# Shaping a minibinder for a Brevundimonas BLUF protein

The target is a BLUF domain-containing protein from Brevundimonas.

Target sequence: MNTLDQLVYCSRSRLAPDDEAAAMVDIVHVAAFLNARNGVTGALALQDGVFVQCLEGSPTALDILMLHLHFDERHEEIEVMARGRIERRAFPAWGMTAPAQAQCGVLSRLIAQRSDDLTAWRGAMGALLAEPA

Starting minibinder: MSPEEELAILTEFFEYLKANIPNPRVFRVFEKNKKEVPKFIDLLNLVSGGSDLVKQEDVEAAFRLYEKIKREVAER

The two are predicted to dock like this:
């Protein structure tokens, strides 16, 4: 059975804006590498000083990625907000929002509320990636 | 040891790590081994992806690490 899960986690950025752009590139590079080897896709956003990542893949691939994050001391305050099974990938062509802040009230609300609503997170991330620059 | 038996042990270690992340006493042992645990996680990525780059020496190192961690958890 080809089970596909989706997971959203948040982590806090401590970086100055210039450093945040570089950090976003590093995060996407690691995620793209894992995608090439383990079929992980997703999206990354930076909103209100919070990195939000929505990841998609087999349960095993996501579990391995989360273990990696727990043992990477450079990541702080990593929190899984939501996880669930999905029927098809929402972000099959790996995406990243621009480092310049896009205003998304829905995403800010989900962060502030520490929401566990996977569908809401997926929708907010999708809306950000669909916005014109 | 057969490839099937090796995979079973690697899977057991993987499940052990996942189960014990929330256990502070055991997680301290993982932290004492912070130079080696990420190498096992990298191996899991290769094995999970079906990579031909899996080296037997890395598999054997993972076995030794698992035994070392279990021993250290048992010590007081």
């Amino acid at each position: 059975m080809n089970t596909l899960d989706q997971l959203v986690y948040c982590s806090r950025s401590r970086l100055a804006p210039d450093d945040e752009a570089a950090a976003m590139v590093d995060i996407v590079h690691v995620a793209a590498f894992l995608n090439a080897r383990n079929g992980v896709t997703g999206a990354l956003a930076l909103q209100d000083g919070v990195f939000v990542q929505c990841l998609e893949g087999s349960p095993t691939a996501l579990d391995i990625l989360m273990l990696h994050l727990h043992f990477d001391e450079r990541h702080e305050e990593i929190e899984v907000m939501a996880r669930g099974r999905i029927e098809r990938r929402a972000f099959p062509a790996w995406g990243m929002t621009a480092p310049a802040q896009a205003q998304c009230g829905v995403l800010s609300r989900l962060i502030a509320q520490r929401s566990d609503d996977l569908t809401a997170w997926r929708g907010a991330m999708g809306a950000l990636l669909a916005e014109p620059a | 040891m057969s490839p099937e038996e090796e995979l079973a042990i690697l899977t057991e270690f993987f499940e052990y790590l996942k189960a014990n992340i929330p256990n502070p006493r055991v997680f301290r042992v993982f932290e004492k081994n912070k130079k080696e645990v990420p190498k096992f996680i990298d191996l899991l990525n290769l094995v999970s992806g079906g990579s031909d780059l899996v080296k037997q020496e890395d598999v054997e190192a993972a076995f030794r690490l698992y035994e070392k961690i279990k021993r250290e958890v048992a010590e007081r």

All structures and outcomes here are computational predictions of the binding interface, not measurements.

## The surface around target L67

The first mutant combines F14Q and I41S. F14, on the binder's first helix, rests against target T60, D63, I64 and L67, while I41, on its second, meets target L67, H68 and F71. Under this pair, predicted affinity goes down, and no reliable bound structure emerges. Both substitutions trade hydrophobic bulk for a polar group, so either could be responsible. The starting design remains the parent sequence, the best so far, from which the next mutant is made.

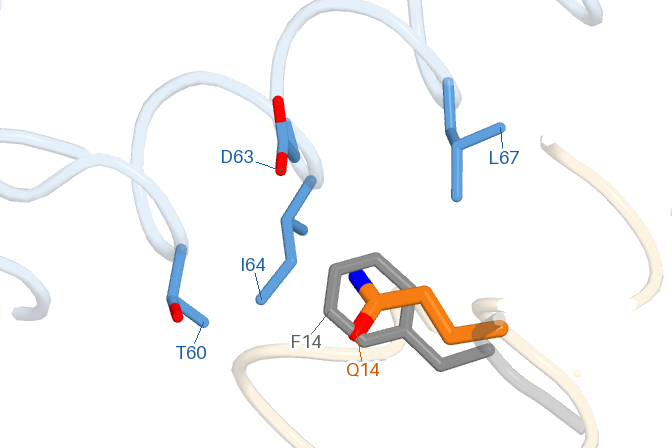
F14Q overlaid on the parent pose near target T60, D63, I64 and L67, with the old side chain gray, the new one orange and target residues blue. In every panel, a dashed line is a polar contact in that particular model; only those that persist from model to model count as bonds in the text.

I41L reshapes the side chain facing target L67, H68 and F71. The predicted change in binding is an increase, and this becomes the parent sequence. L41 keeps target L67 and H68 but leaves F71, while binder F27 gains target H70 and binder N45 gains target I64. Leucine is similarly greasy but branches farther from the backbone, which may let the helix settle more comfortably.

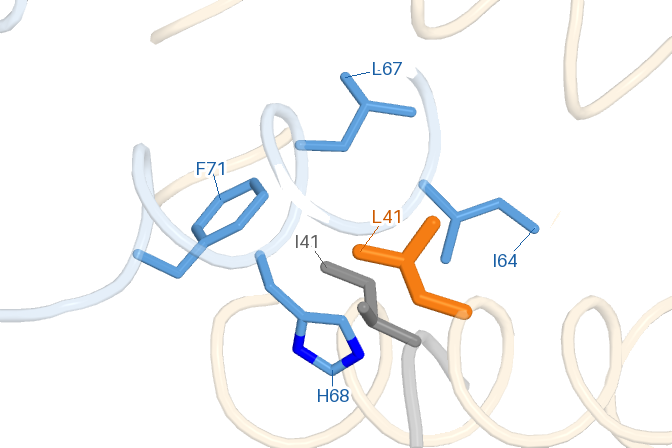
I41L with target I64, L67, H68 and F71.

L41Q puts an amide where leucine touches target L67 and H68. It is predicted to fall far behind the parent sequence, with no dependable pose. The likely cost is burying a polar group without good hydrogen-bond partners.

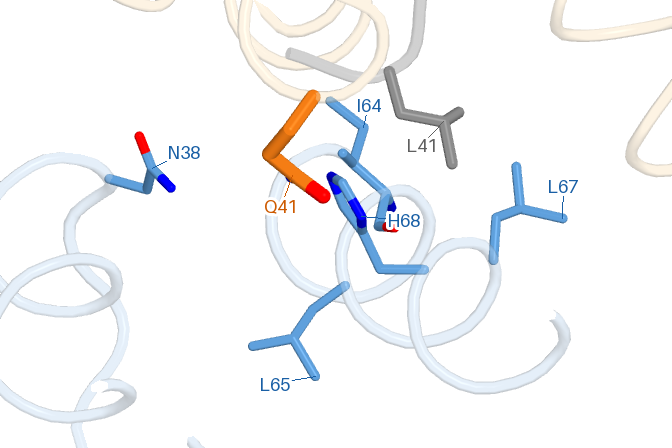
L41Q on the parent pose, near target I64, L67 and H68.

## From target E73 back to L67

K34R changes the second-helix lysine that forms a salt bridge with target E73. Predicted affinity holds about steady, and the parent sequence keeps lysine. Arginine preserves the bridge and also lies against target E73, while binder L17 loses target L67. Either positive side chain seems to serve.

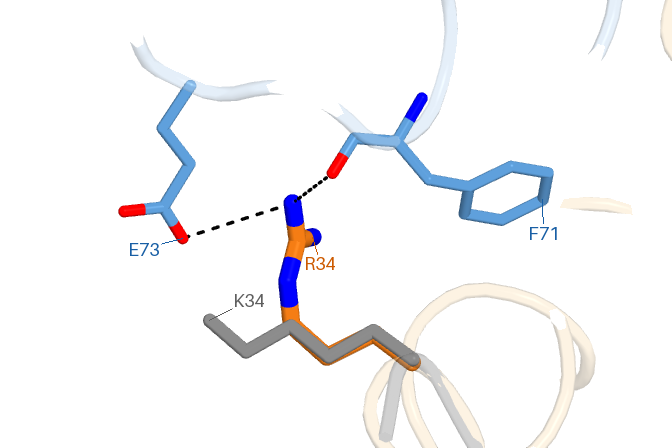
K34R with target F71 and E73.

The next mutant pairs F14S, at the ring covering target T60, D63, I64 and L67, with E31H, at a second-helix site lacking any consistent target contact. The computed change in binding is a large decrease, and the binder's placement becomes uncertain. Losing the ring is a plausible cause, though the two effects cannot be separated.

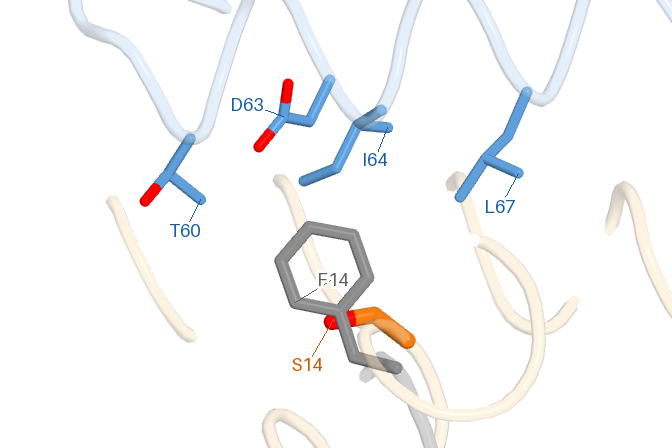
F14S with target T60, D63, I64 and L67.

L17Y replaces a first-helix leucine that leans on target L67. In the predictions it badly underperforms the parent sequence and finds no convincing pose. Tyrosine may be too bulky for the space leucine fills.

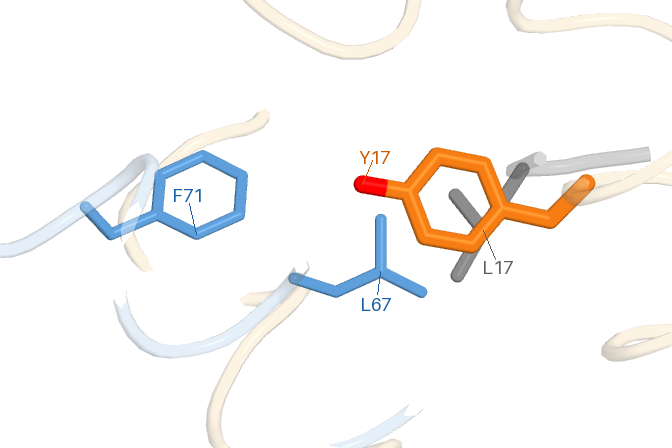
L17Y with target L67 and F71.

## The second helix, from target T60 to F71

L41K and S48A come together: L41 contacts target L67 and H68, while S48 only grazes target T60 and I64. Predicted affinity drops sharply, leaving no trustworthy complex to inspect. A charge in the hydrophobic site at 41 is the likelier problem, but alanine's effect is not isolated.

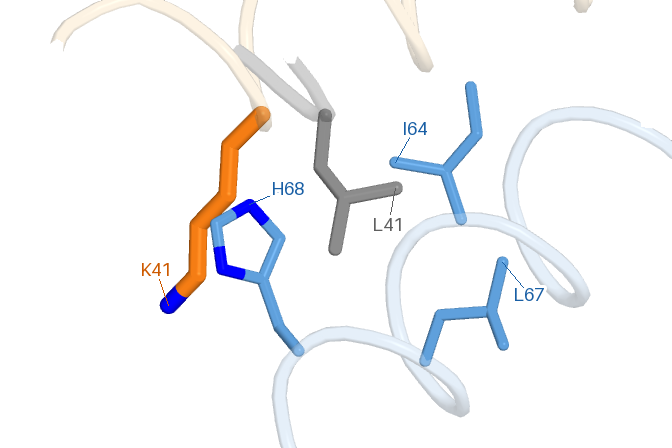
L41K on the parent pose, near target I64, L67 and H68.

S48F places an aromatic ring where serine skims target T60 and I64. The modelled change in binding is an increase, and F48 joins the parent sequence. It now sits against both residues, although binder F27 loses target F71. The larger side chain probably covers nonpolar surface that serine can hardly reach.

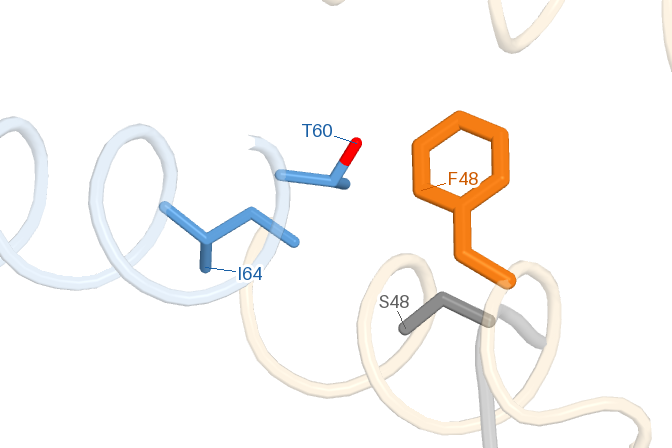
S48F with target T60 and I64.

P22K alters a binder loop residue with no lasting target contact, and its companion E31L alters one that now brushes target F71. The pair is predicted to outperform the parent sequence, and both are carried forward. L31 presses against target F71, while K22 still has no regular partner. Leucine should suit an aromatic neighbour better than glutamate does, though an indirect contribution from the loop remains possible.

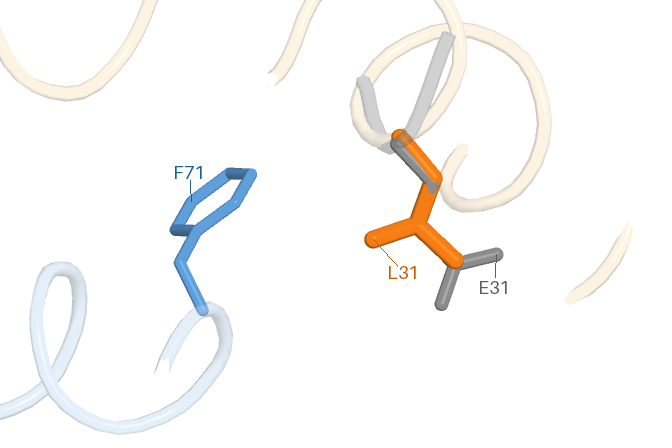
E31L with target F71.

## Both helices at target I64 and L67

L41G removes a side chain now touching target I64, L67 and H68, while F48W enlarges a ring now touching only target T60. Under these substitutions, expected affinity falls steeply, with no clear bound arrangement. Glycine could leave a cavity and loosen the helix, and tryptophan might add crowding.

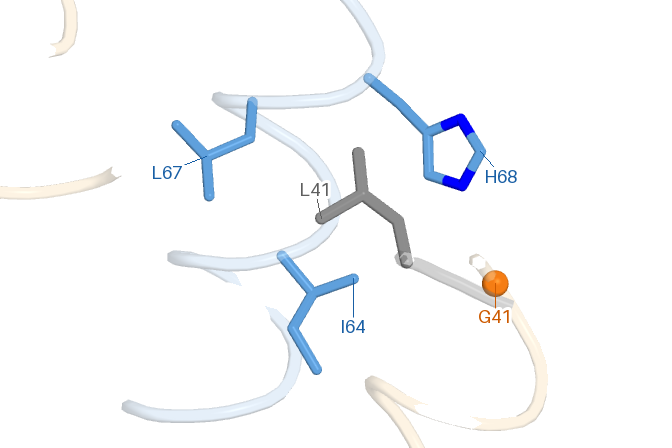
L41G on the parent pose, near target I64, L67 and H68.

F14M and L17P change two first-helix residues that share target L67, with F14 also covering target T60, D63 and I64. The predicted effect on binding is a large decrease, and the pose is unresolved. Proline tends to disrupt helices, so this says little about methionine by itself.

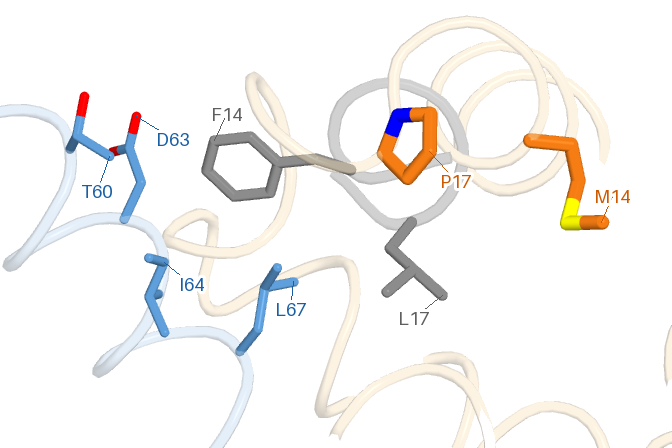
F14M and L17P on the parent pose, near target T60, D63, I64 and L67.

L17W puts a double ring in place of the leucine beside target L67. Its computed binding trails the parent sequence by a wide margin. W17 reaches target L67 and F71, and binder F27 regains target F71, but binder K34 and P38 both lose it. As with tyrosine, extra bulk may disturb the fit, so reaching another target residue is not necessarily a gain.

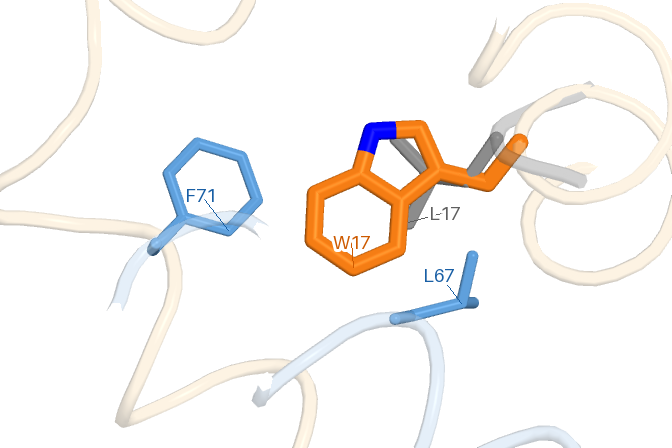
L17W with target L67 and F71.

L41V and L44V shorten two leucines that meet target I64, with L41 also on target L67 and H68. Predicted affinity goes far down, and the binder cannot be placed reliably. Valine has less reach and favors helices less, which could matter at either site.

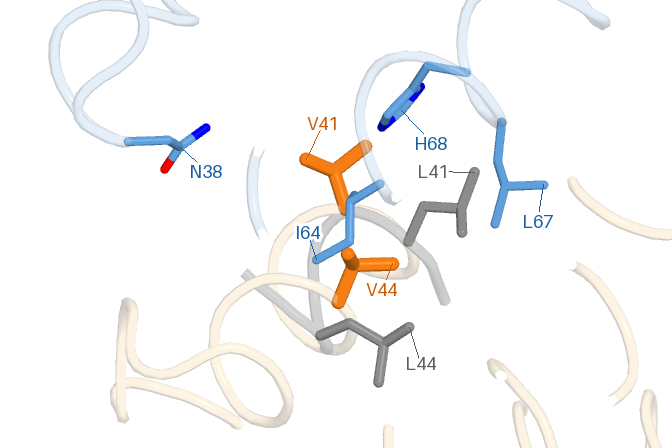
L41V and L44V on the parent pose, near target N38, I64, L67 and H68.

## Beside target H70

F27R swaps the second-helix ring resting on target H70 for a charged side chain. The predicted change in binding is essentially none, and the parent sequence keeps F27. Arginine hydrogen-bonds to target H70, while binder F30 loses target F71. The new polar contact may roughly offset the lost packing.

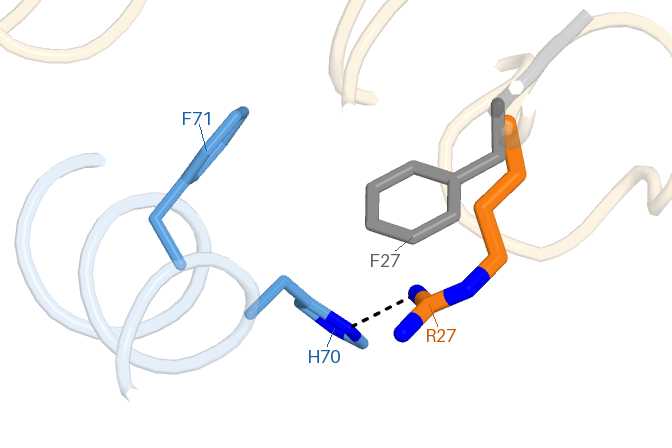
F27R with target H70 and F71.

## Along the target helix

L17P, this time alone, replaces the leucine against target L67. It is predicted to underperform the parent sequence severely, with no credible pose. Proline lacks the backbone hydrogen that helical bonding needs, so it probably distorts the first helix.

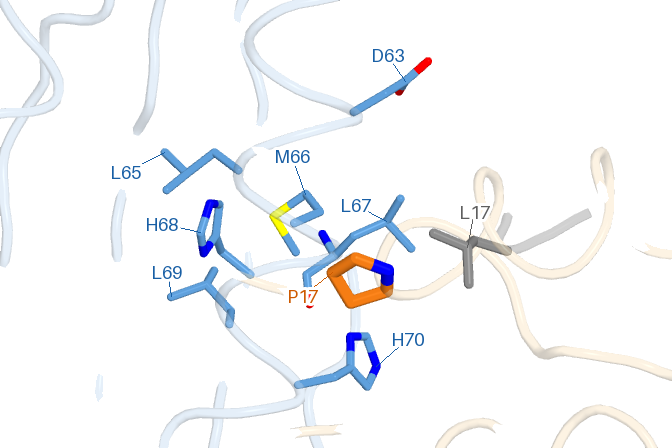
L17P on the parent pose, near target D63, L67 and H70.

F14S and L41G change residues on different binder helices that both contact target I64 and L67. Modelled affinity plunges, and no well-defined complex appears. Together the substitutions presumably strip away much of the hydrophobic center of the interface.

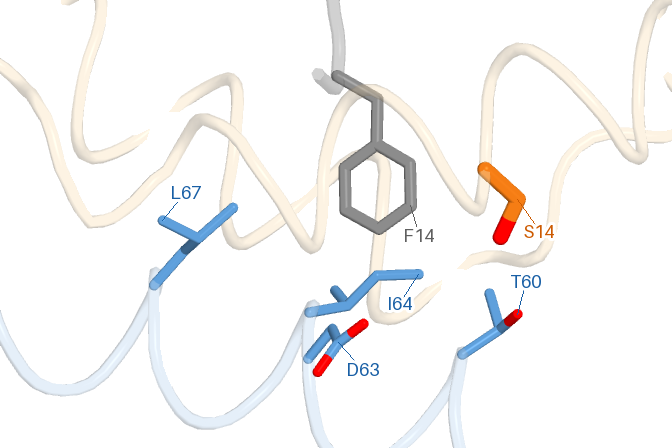
F14S on the parent pose, near target T60, D63, I64 and L67.

F14W enlarges the ring spanning target T60, D63, I64 and L67. The computed change in binding is a decrease. W14 keeps all but target T60, binder K18 loses its packing and salt bridge with target D63, and binder L44 loses target I64. The wider ring seems to push its neighbours out of position.

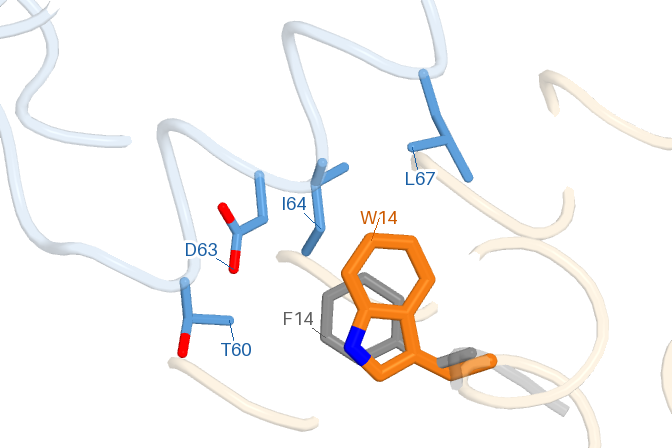
F14W with target T60, D63, I64 and L67.

L44Y replaces the second-helix leucine lying on target I64. The predictions rank it far below the parent sequence and leave its pose in doubt. A rigid ring with a polar tip may not fit this close to the target helix.

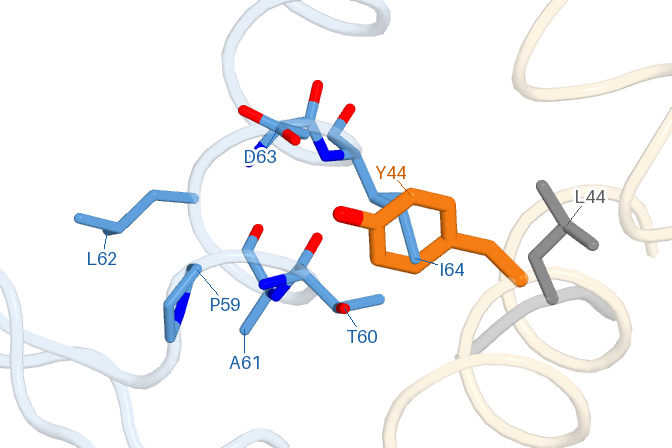
L44Y on the parent pose, near target T60, A61, D63 and I64.

F27S and V37Y change the binder's contacts with target H70 and F71, respectively. Under this pair, predicted affinity goes down heavily. S27 only just reaches target F71, while Y37 lies against target L67 and F71 and hydrogen-bonds to the L67 backbone. Binder I21 gains target F71, but binder K34 and P38 lose it, and binder K18 loses target L67. The new hydrogen bond apparently cannot pay for the rearranged packing, though neither substitution can be blamed alone.

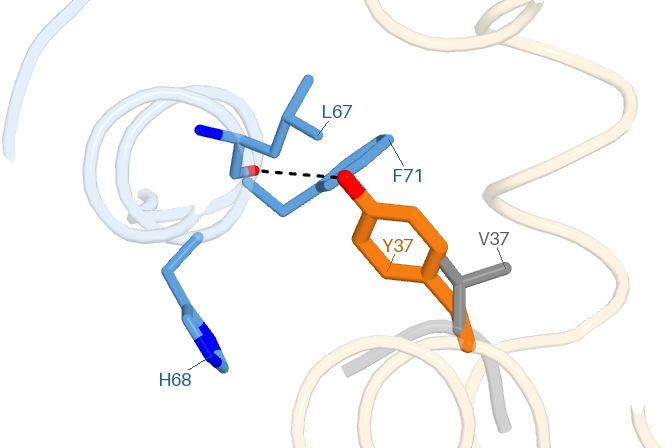
V37Y with target L67, H68 and F71.

## The whole interface

The best design carries P22K, E31L, I41L and S48F, and is predicted to bind far better than the starting minibinder.

Final sequence: MSPEEELAILTEFFEYLKANIKNPRVFRVFLKNKKEVPKFLDLLNLVFGGSDLVKQEDVEAAFRLYEKIKREVAER

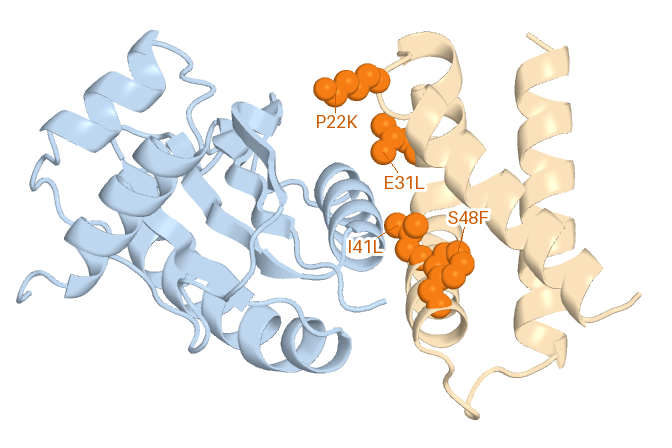
The final complex, with the target pale blue, the binder pale orange and side chains that differ from the start shown as orange spheres.

The predictions favor a closely fitted hydrophobic face along the target helix from T60 to F71. At its center, binder F14, L17, L41 and L44 cover target I64 and L67. Shape matters here: phenylalanine is preferred to tryptophan at 14, and leucine to isoleucine at 41 and to the aromatic residues tried at 17 and 44.

Toward the ends, the models favor phenylalanine at binder 48, over target T60, and leucine at binder 31, tested only alongside K22, which joins binder F30, K34, V37 and P38 around target F71. Polar contacts border this face, with binder K18 bridging to target D63 and binder D42 hydrogen-bonding to target H68, though neither is varied. Binder positions 27 and 34 both accept arginine with little predicted change.

The predictions argue against polar, charged or very small residues in the center, proline in the first helix, and oversized rings where a side chain already fits.